# Side-chain changes at an antibody interface with a nucleotidyl transferase domain protein

## The target and its site

The target was a polymerase nucleotidyl transferase domain-containing protein from Actinomycetes, and the binder was an antibody Fv. All structures and binding outcomes described here were predicted by computation; none was measured in the laboratory.

Target sequence: MSSTYSKRALERVRKHRKEIGDVLAKYGASNPRLFGSVAQGTARPGSDVDILLDLSDGGPGSRLSRLSGIRLELEELLQMPVDVAYDGLLKHGVSASARTQVIAL

Starting Fv sequence: VH: QVQLVQSGAEVKKPGSSVKVSCKASGYDFDWSAISWVRQAPGQGLEYLGIIGLEYDLINYNEKFKGRVTITADKSTSTAYMELSSLRSEDTAVYYCARGFPFRKDRVSGINVWGQGTMVTVSS VL: DVVMTQSPLSLPVTLGQPASISCRSSQSLLDSRGDTNLYWFQQRPGQSPRRLIYKVSNRASGVPDRFSGSGSGTDFTLKISRVEAEDVGVYYCMQALQLPLTFGQGTKLEIK

The predicted pose of the binder on its target:
Amino acid sequence: MSSTYSKRALERVRKHRKEIGDVLAKYGASNPRLFGSVAQGTARPGSDVDILLDLSDGGPGSRLSRLSGIRLELEELLQMPVDVAYDGLLKHGVSASARTQVIAL
Amino acid sequence: QVQLVQSGAEVKKPGSSVKVSCKASGYDFDWSAISWVRQAPGQGLEYLGIIGLEYDLINYNEKFKGRVTITADKSTSTAYMELSSLRSEDTAVYYCARGFPFRKDRVSGINVWGQGTMVTVSS
Amino acid sequence: DVVMTQSPLSLPVTLGQPASISCRSSQSLLDSRGDTNLYWFQQRPGQSPRRLIYKVSNRASGVPDRFSGSGSGTDFTLKISRVEAEDVGVYYCMQALQLPLTFGQGTKLEIK
Repeated sequence: MSSTYSKRALERVRKHRKEIGDVLAKYGASNPRLFGSVAQGTARPGSDVDILLDLSDGGPGSRLSRLSGIRLELEELLQMPVDVAYDGLLKHGVSASARTQVIAL
Repeated sequence: QVQLVQSGAEVKKPGSSVKVSCKASGYDFDWSAISWVRQAPGQGLEYLGIIGLEYDLINYNEKFKGRVTITADKSTSTAYMELSSLRSEDTAVYYCARGFPFRKDRVSGINVWGQGTMVTVSS
Repeated sequence: DVVMTQSPLSLPVTLGQPASISCRSSQSLLDSRGDTNLYWFQQRPGQSPRRLIYKVSNRASGVPDRFSGSGSGTDFTLKISRVEAEDVGVYYCMQALQLPLTFGQGTKLEIK
């Protein structure tokens, strides 16, 4: 059973699904998926919302600058802490867990 | 639309107390922080305190020596600030302001302001 | 407490000309997440403040692109590329690295 915090975080993210897509498109990113404690239903107050995404090769600027820009805009949009990653940045063990318990947005 | 609507202007005598309300609408009140900031006539902005609604965490500016009390009623989405032992130098516009949820490792900024409440302290 | 110092405190500007406001903090505003917690607000005459810039350089929704923020560490700048009549008011920087929240003294922008 998901924690109350996880349910509230997920509801807020889903409410803003379209705007999240618009932010990602601005940076050449797509396919947002929740992972981590919110997706697992184990998030506590203060937990980040972890979002996995795809980055196009021809997007604007470096991967690092694009990820940073996305994070700041999504935090502003959602009014909660956000981390972003793409598949190549996830650690081996974390990546395996994230893929089995993701929520597509 | 996100709004913070404050109670009306007050005229108070020295030594009394004032309680200003701040009603929030258009967002999840419990997932936020409310700061209180005042501005004396012709002066700058001065922080009074903050309440983080997610954890009911409160911080006060020590300058006010315990004269400020901040509370909230989540059922009505309303925050309150009470200033006691009023003096003439407490004459100011008092603002509530919304911010990012208050965290142990992250202080909330300010992203939306109320319209302000003028409090005049005079004999 | 983090001391925030603005300059100038009074800024008369000719319409259509650029304006620049400096803000300095008594310590770095960089947090452990790599964010710099510096904000800019505008207060038009008779109004409550409104947010212009969050985290140094990010314009808030509805803020014209003639406003830009820059800086790092302890030194920050708000620029208006071309001042318009509606830009008259007082501008404040604020740090949100630690409590208490602290503001610069304000910079009053006036049209010459």

Binder residues are marked HC (heavy chain) or LC (light chain), and unmarked residues belong to the target. Numbering runs sequentially along each chain and follows no antibody scheme.

The site combined an N-terminal helix bearing Tyr5, Arg8 and Arg12, a loop bearing Pro45, Gly46 and Asp48, and a largely acidic helical stretch from Arg71 to Leu78, which led into Gln79, Met80 and Pro81. In the starting model, HC CDR-H1 and CDR-H2 faced the N-terminal helix and the Pro45 loop, CDR-H3 covered Gln79 to Pro81, and the LC met the acidic helix.

## CDR-H2 and the rim of the site

For the HC Glu54→Leu variant, binding to the target was predicted to improve. In CDR-H2, the glutamate had rested against Tyr5, whereas the leucine only grazed Tyr5 and Arg8, and neighbouring HC Tyr55 lost its hydrogen bond to the Pro45 backbone. These contacts did not explain the gain, although removing a carboxylate with no salt-bridge partner may have lowered the cost of shedding water. The change was carried forward.

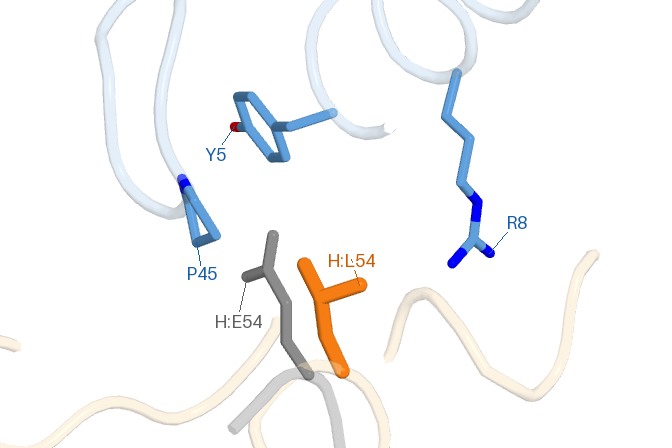
HC Glu54→Leu beside Tyr5, Arg8 and Pro45, with the old side chain in gray, the new one in orange and target residues in blue. In every panel, a dashed line is a polar contact in that particular model; some don't hold up in repeat predictions, and the text doesn't count them.

All told, the HC Gly99→Glu + LC Lys55→Arg variant was predicted to bind about as well as the best design so far. HC Gly99 in CDR-H3 had brushed Gln79, and the glutamate found no lasting partner. In CDR-L2, the lysine's salt bridge to Glu75 gave way to an arginine lying against Leu72, near the like-charged Arg71. Elsewhere, HC Arg98 gained a hydrogen bond to Gln79, and HC Arg103 traded its Gly46 contacts for a salt bridge with Asp48. Gains and losses may have cancelled, and neither change was kept.

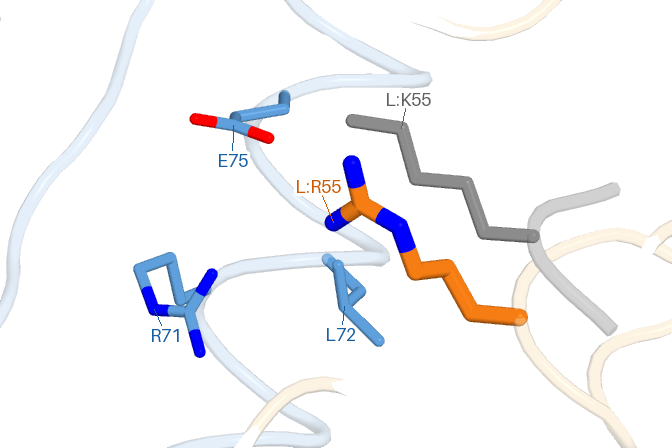
LC Lys55→Arg with target residues Arg71, Leu72 and Glu75.

Bearing the HC Tyr55→Ala substitution, the binder had essentially unchanged predicted strength. The tyrosine had lain against Pro45 and hydrogen-bonded to the Gly46 backbone. Alanine did neither, but HC Leu54 now reached Pro45, which may have compensated. The ring appeared dispensable in this setting, though with nothing gained the tyrosine stayed.

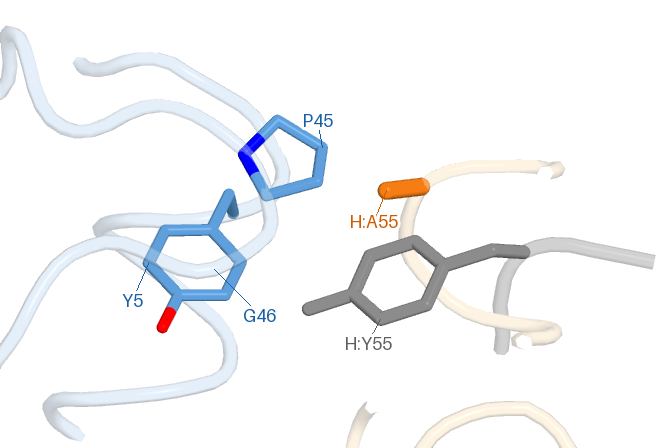
HC Tyr55→Ala with target residues Tyr5, Pro45 and Gly46.

The computed effect of HC Leu54→Ala + HC Tyr55→Leu + LC Asn58→Thr on binding was negative. Previously, HC Leu54 had grazed Tyr5 and Arg8, HC Tyr55 had held Pro45 and Gly46, and LC Asn58 in CDR-L2 had lightly touched Leu72. The variant could not be placed reliably on the target, so its contacts were unknown. Altering both CDR-H2 residues may have left neither able to cover for the other, but no change was isolated. All were discarded.

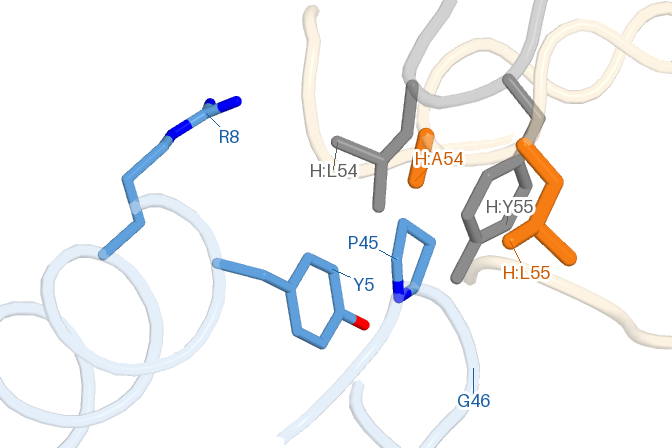
HC Leu54→Ala + HC Tyr55→Leu with target residues Tyr5, Arg8, Pro45 and Gly46.

## The Gln79 loop and the acidic helix

For the HC Tyr55→Ser + HC Phe100→Trp + HC Asn111→Asp variant, modelled binding remained about the same. The serine gave up the contacts with Pro45 and Gly46. In CDR-H3, the tryptophan covered Glu75, Gln79 and Met80 as the phenylalanine had, and added a hydrogen bond to Gln79. The aspartate lost the asparagine's hydrogen bond to Gln79 and put a negative charge near Glu76. That repulsion could have masked a benefit from the larger ring. The best design so far was retained.

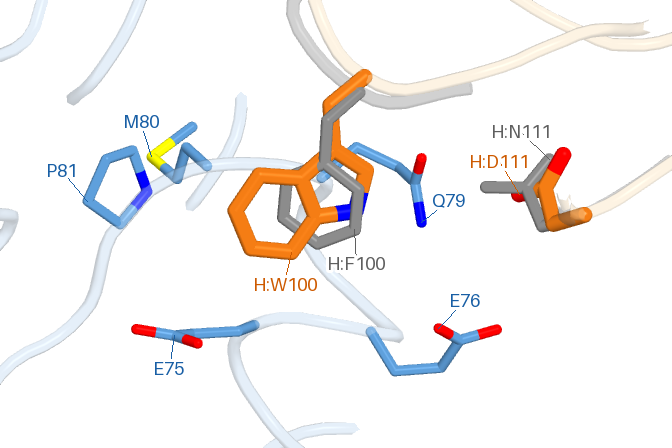
HC Phe100→Trp + HC Asn111→Asp with target residues Glu75, Glu76, Gln79, Met80 and Pro81.

Overall, the HC Asp30→Glu + HC Asn111→Gly + LC Tyr54→His variant was expected to bind far more weakly. HC Asp30 in CDR-H1 had only skimmed Arg8, but HC Asn111 had hydrogen-bonded to Gln79, and the framework residue LC Tyr54 had leaned on Glu76. No trustworthy arrangement of the new complex emerged. Glycine cannot supply a side-chain hydrogen bond and histidine offers a smaller ring, so weakening both contacts together was a plausible cause. The variant was dropped.

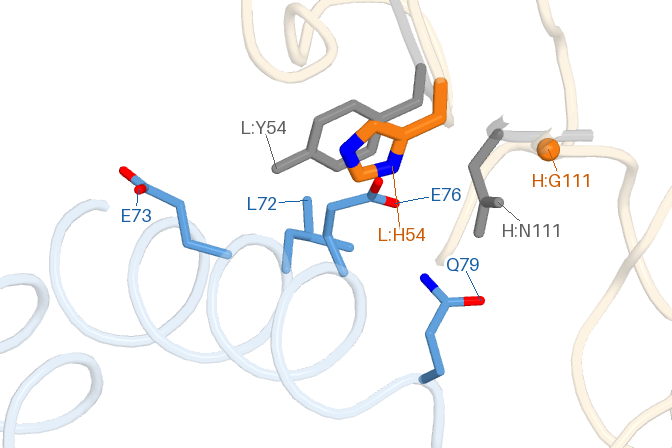
LC Tyr54→His + HC Asn111→Gly with target residues Leu72, Glu73, Glu76 and Gln79.

Bearing HC Phe100→Trp + HC Arg103→His + LC Tyr54→Arg, the binder was predicted to bind more strongly. The tryptophan kept the contacts with Glu75, Gln79 and Met80 and extended to Pro81. HC His103 lay against Pro45, where the arginine had engaged Gly46. LC Arg54 replaced the tyrosine's contact at Glu76 with a salt bridge to Glu75 and a hydrogen bond to the Leu72 backbone.

Around them, HC Leu54 settled against Arg8, LC Asn58 against Leu72, and HC Arg98 hydrogen-bonded to Gln79, while HC Tyr55 lost its bond to Gly46. A cation facing the acidic helix and a broader ring over the loop both made chemical sense, although their contributions could not be separated. All three changes were carried forward.

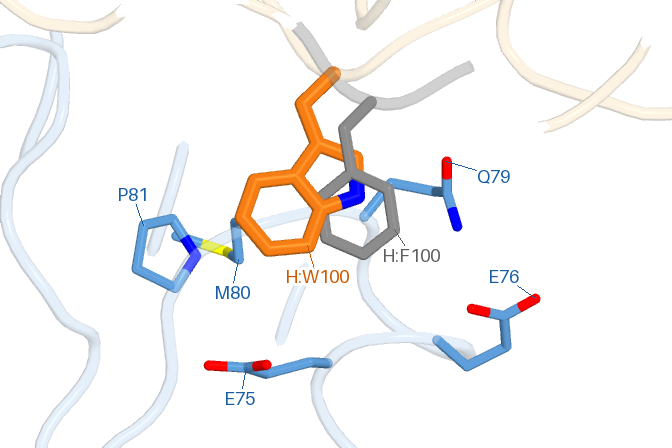
HC Phe100→Trp with target residues Glu75, Glu76, Gln79, Met80 and Pro81.

The predicted effect of HC Trp100→Leu + LC Arg33→Asn on binding was strongly negative. Leucine still met Gln79 and Met80 but no longer spanned Glu75 and Pro81. In CDR-L1, LC Arg33 had formed a salt bridge with Asp48, whereas the shorter, neutral asparagine made no stable contact. HC Arg106 paired with Asp48 instead, apparently without making up for the lost surface and charge. Neither change was kept.

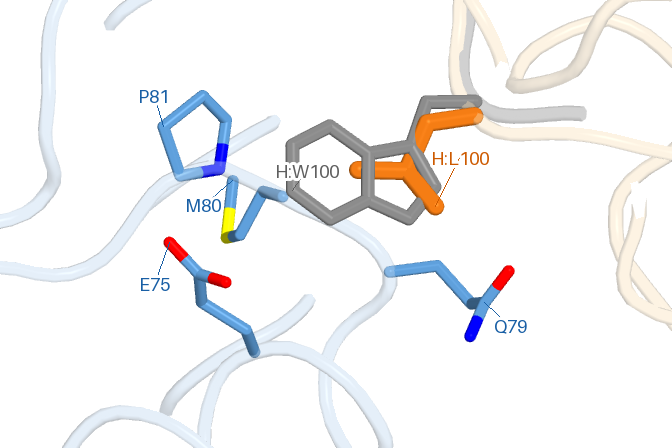
HC Trp100→Leu with target residues Glu75, Gln79, Met80 and Pro81.

For the LC Asp35→Tyr + LC Arg54→Pro variant, computed binding deteriorated. The CDR-L1 aspartate's salt bridge with Arg71 was exchanged for glancing tyrosine contacts with Asp48, Arg71, Glu75, Pro81 and Val82. Proline retained neither of the arginine's links to Leu72 and Glu75, although HC Trp31 gained a hydrogen bond to the Leu78 backbone. Loose contact seemed a poor substitute for paired charges on this helix, and the variant was set aside.

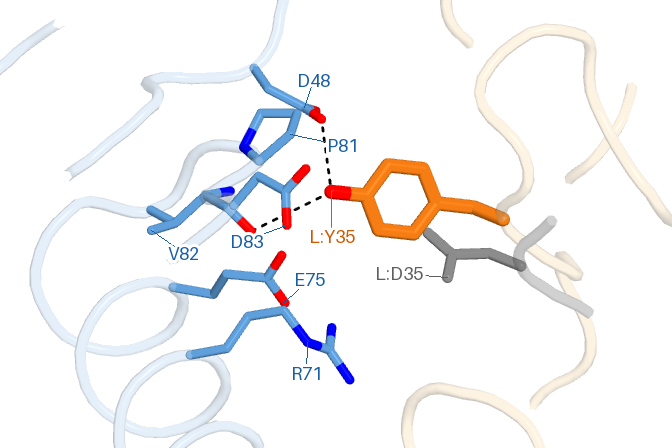
LC Asp35→Tyr with target residues Asp48, Arg71, Glu75, Pro81, Val82 and Asp83.

## The middle of CDR-H3

Taken as a whole, the HC His103→Gln + HC Arg106→Leu + LC Arg33→Tyr variant was predicted to bind much more weakly. HC His103 had contacted Pro45, HC Arg106 had lain across Gly46 and Pro81, and LC Arg33 had paired with Asp48. None of the replacements engaged the target steadily. Releasing the Pro45 loop, and removing both arginines able to pair with Asp48, probably contributed. The changes were rejected.

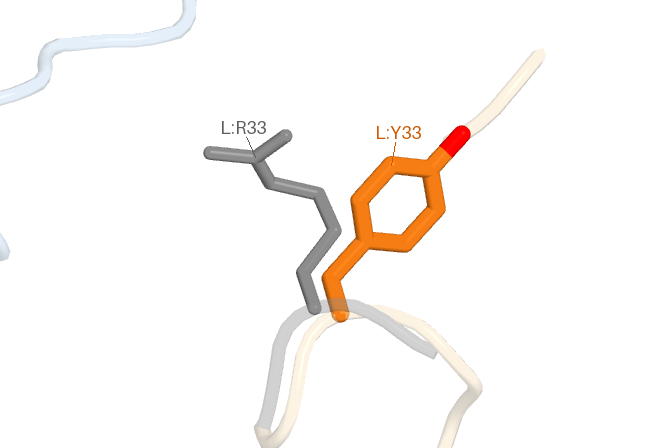
LC Arg33→Tyr, with the old binder laid onto the new pose and no target residue near enough to be drawn.

Bearing the HC Pro101→Gln substitution alone, the binder was expected to bind far less strongly. The proline had merely brushed Gln79, and the glutamine had no steady partner, so direct contacts explained little. Elsewhere, HC Trp31 lost its hydrogen bond to the Gln79 backbone, HC Leu54 left Arg8 and HC His103 left Pro45, while HC Asp28 gained contact with Arg12 and HC Tyr55 bonded to the Pro45 and Gly46 backbone. A polar side chain here may have altered how CDR-H3 was seated. Proline was retained.

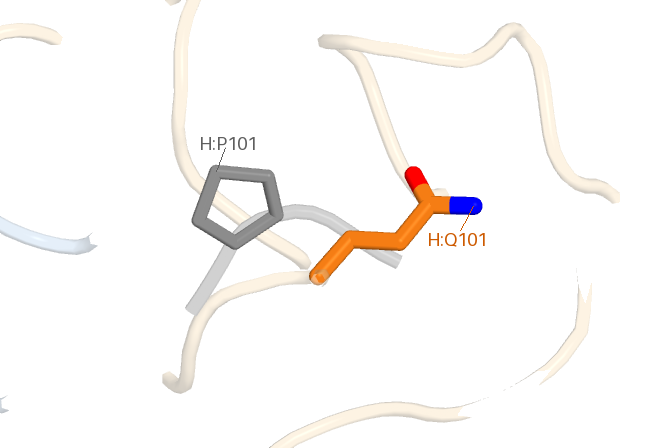
HC Pro101→Gln, with the old binder superimposed on the new pose and no target residue within drawing range.

The modelled effect of HC Pro101→Leu + LC Asn58→Val on binding was strongly positive. Neither new side chain did much directly: the leucine had no persistent target contact, and the valine touched Leu72 more lightly than the asparagine had. However, HC Phe102 now lay against Tyr5, HC Tyr55 hydrogen-bonded to the Tyr5 backbone, and HC Asp28 gained a salt bridge with Arg8. HC Leu54 left Tyr5, HC Trp100 left Glu75, and HC Arg98 lost its hydrogen bond to Gln79.

Together with the glutamine result, this suggested that a nonpolar residue at HC position 101 helped to arrange its neighbours, although the valine's share was unknown. Both changes were carried forward.

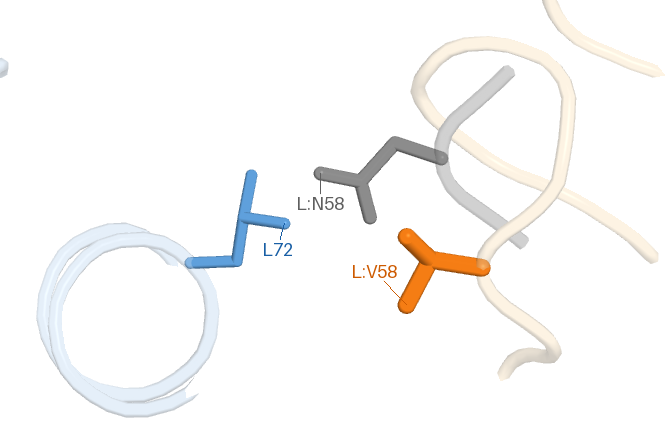
LC Asn58→Val with target residue Leu72.

For the HC Phe102→Ala + HC Asn111→Asp variant, predicted binding deteriorated sharply. The phenyl ring had bridged Tyr5, Gly46, Met80 and Pro81, of which alanine reached only Pro81. The aspartate again traded a Gln79 hydrogen bond for proximity to Glu76. HC Tyr55 gained contact with Tyr5, but HC Trp31 left it, HC Asp28 lost its bridge to Arg8, and HC Arg98 left Gln79. Because the aspartate had been tolerated in an earlier combination, the missing ring was the likelier cause. Neither change was kept.

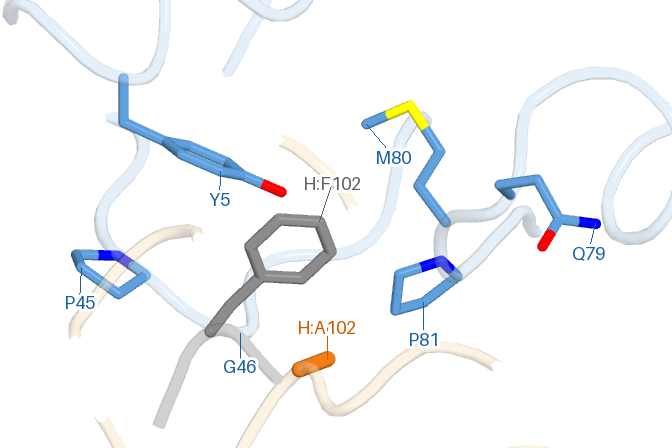
HC Phe102→Ala with target residues Tyr5, Pro45, Gly46, Gln79, Met80 and Pro81.

## The LC framework and HC position 100

All told, the HC Trp100→Phe + LC Arg54→Tyr + LC Val58→Asn variant was computed to bind far more weakly. Each change restored a starting residue. Phenylalanine contacted Gln79 but not Met80 or Pro81. Tyrosine still lay against Glu76, but lacked the arginine's salt bridge to it and hydrogen bond to the Leu72 backbone. Asparagine grazed Leu72 much as valine had, which pointed tentatively to the other two changes. HC Leu54, HC Tyr55 and HC Arg98 also lost their respective links to Arg8, Tyr5 and Gln79. The best design so far stood.

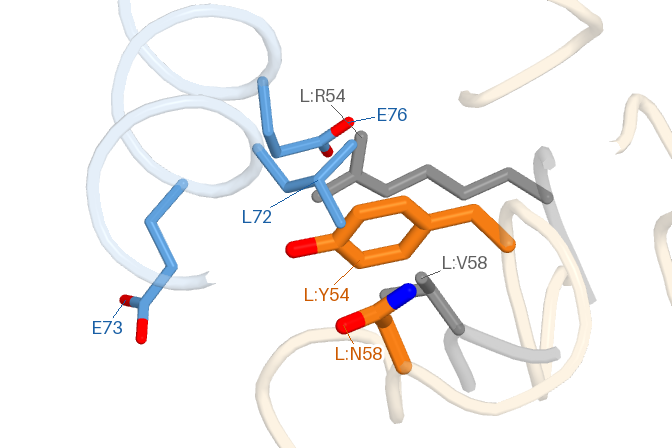
LC Arg54→Tyr + LC Val58→Asn with target residues Leu72, Glu73 and Glu76.

Bearing HC Leu54→Ser + HC Trp100→Phe + LC Arg54→Tyr, the binder was predicted to bind much less strongly. Serine lost the leucine's contact with Arg8, and the phenylalanine and tyrosine again reached only Gln79 and Glu76, respectively. HC Tyr55 switched its hydrogen bond from the Tyr5 backbone to that of Gly46, and HC Trp31 and HC Arg98 lost interactions with Gln79. The repeated large loss implicated the shared pair of reversions without distinguishing between them. This variant was also discarded.

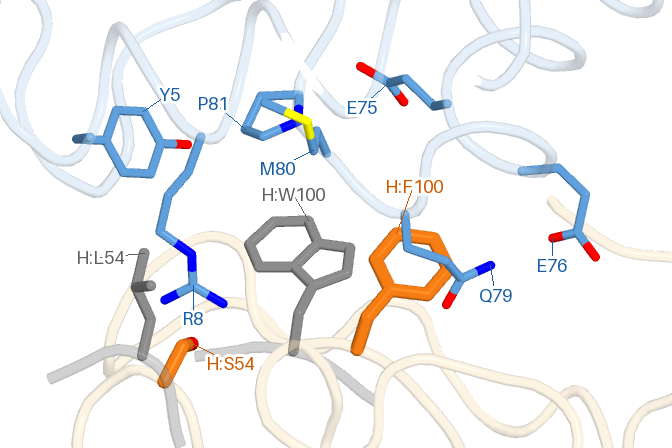
HC Trp100→Phe + HC Leu54→Ser with target residues Tyr5, Arg8, Glu75, Glu76, Gln79, Met80 and Pro81.

## The whole interface

The best design overall carried HC Glu54→Leu + HC Phe100→Trp + HC Pro101→Leu + HC Arg103→His + LC Tyr54→Arg + LC Asn58→Val. It was predicted to bind far better than the starting Fv, and its interface was modelled with confidence.

Final Fv sequence: VH: QVQLVQSGAEVKKPGSSVKVSCKASGYDFDWSAISWVRQAPGQGLEYLGIIGLLYDLINYNEKFKGRVTITADKSTSTAYMELSSLRSEDTAVYYCARGWLFHKDRVSGINVWGQGTMVTVSS VL: DVVMTQSPLSLPVTLGQPASISCRSSQSLLDSRGDTNLYWFQQRPGQSPRRLIRKVSVRASGVPDRFSGSGSGTDFTLKISRVEAEDVGVYYCMQALQLPLTFGQGTKLEIK

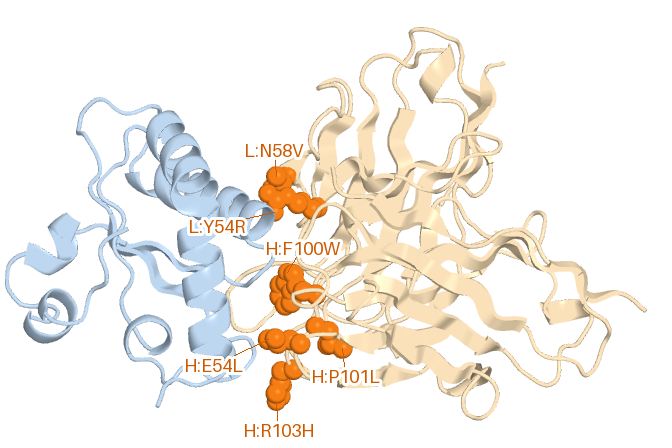
The whole final complex, with the target in pale blue, the binder in pale orange and side chains that differ from the start as orange spheres.

The predictions favored an aromatic centre, with HC Trp100 over Gln79, Met80 and Pro81, and HC Phe102 and HC Trp31 joining that loop to Tyr5. Around it they favored complementary charges: LC Arg54 and LC Arg51 at Glu76, LC Arg33 and HC Arg106 at Asp48, LC Asp35 at Arg71, and HC Asp28 at Arg8 and Arg12. HC Asn111 supplied a neutral hydrogen-bonding partner for Gln79. Most of these preferences were inferred from combined changes, and HC Asp28, HC Trp31 and LC Arg51 were never varied.

Leucine was the favored residue at HC position 54 and, alongside LC Val58, at HC position 101, whereas HC position 55 tolerated small side chains. The predictions argued against shrinking the rings at HC positions 100 and 102, placing glutamine at HC position 101, or removing the charged partners of the acidic helix and Asp48.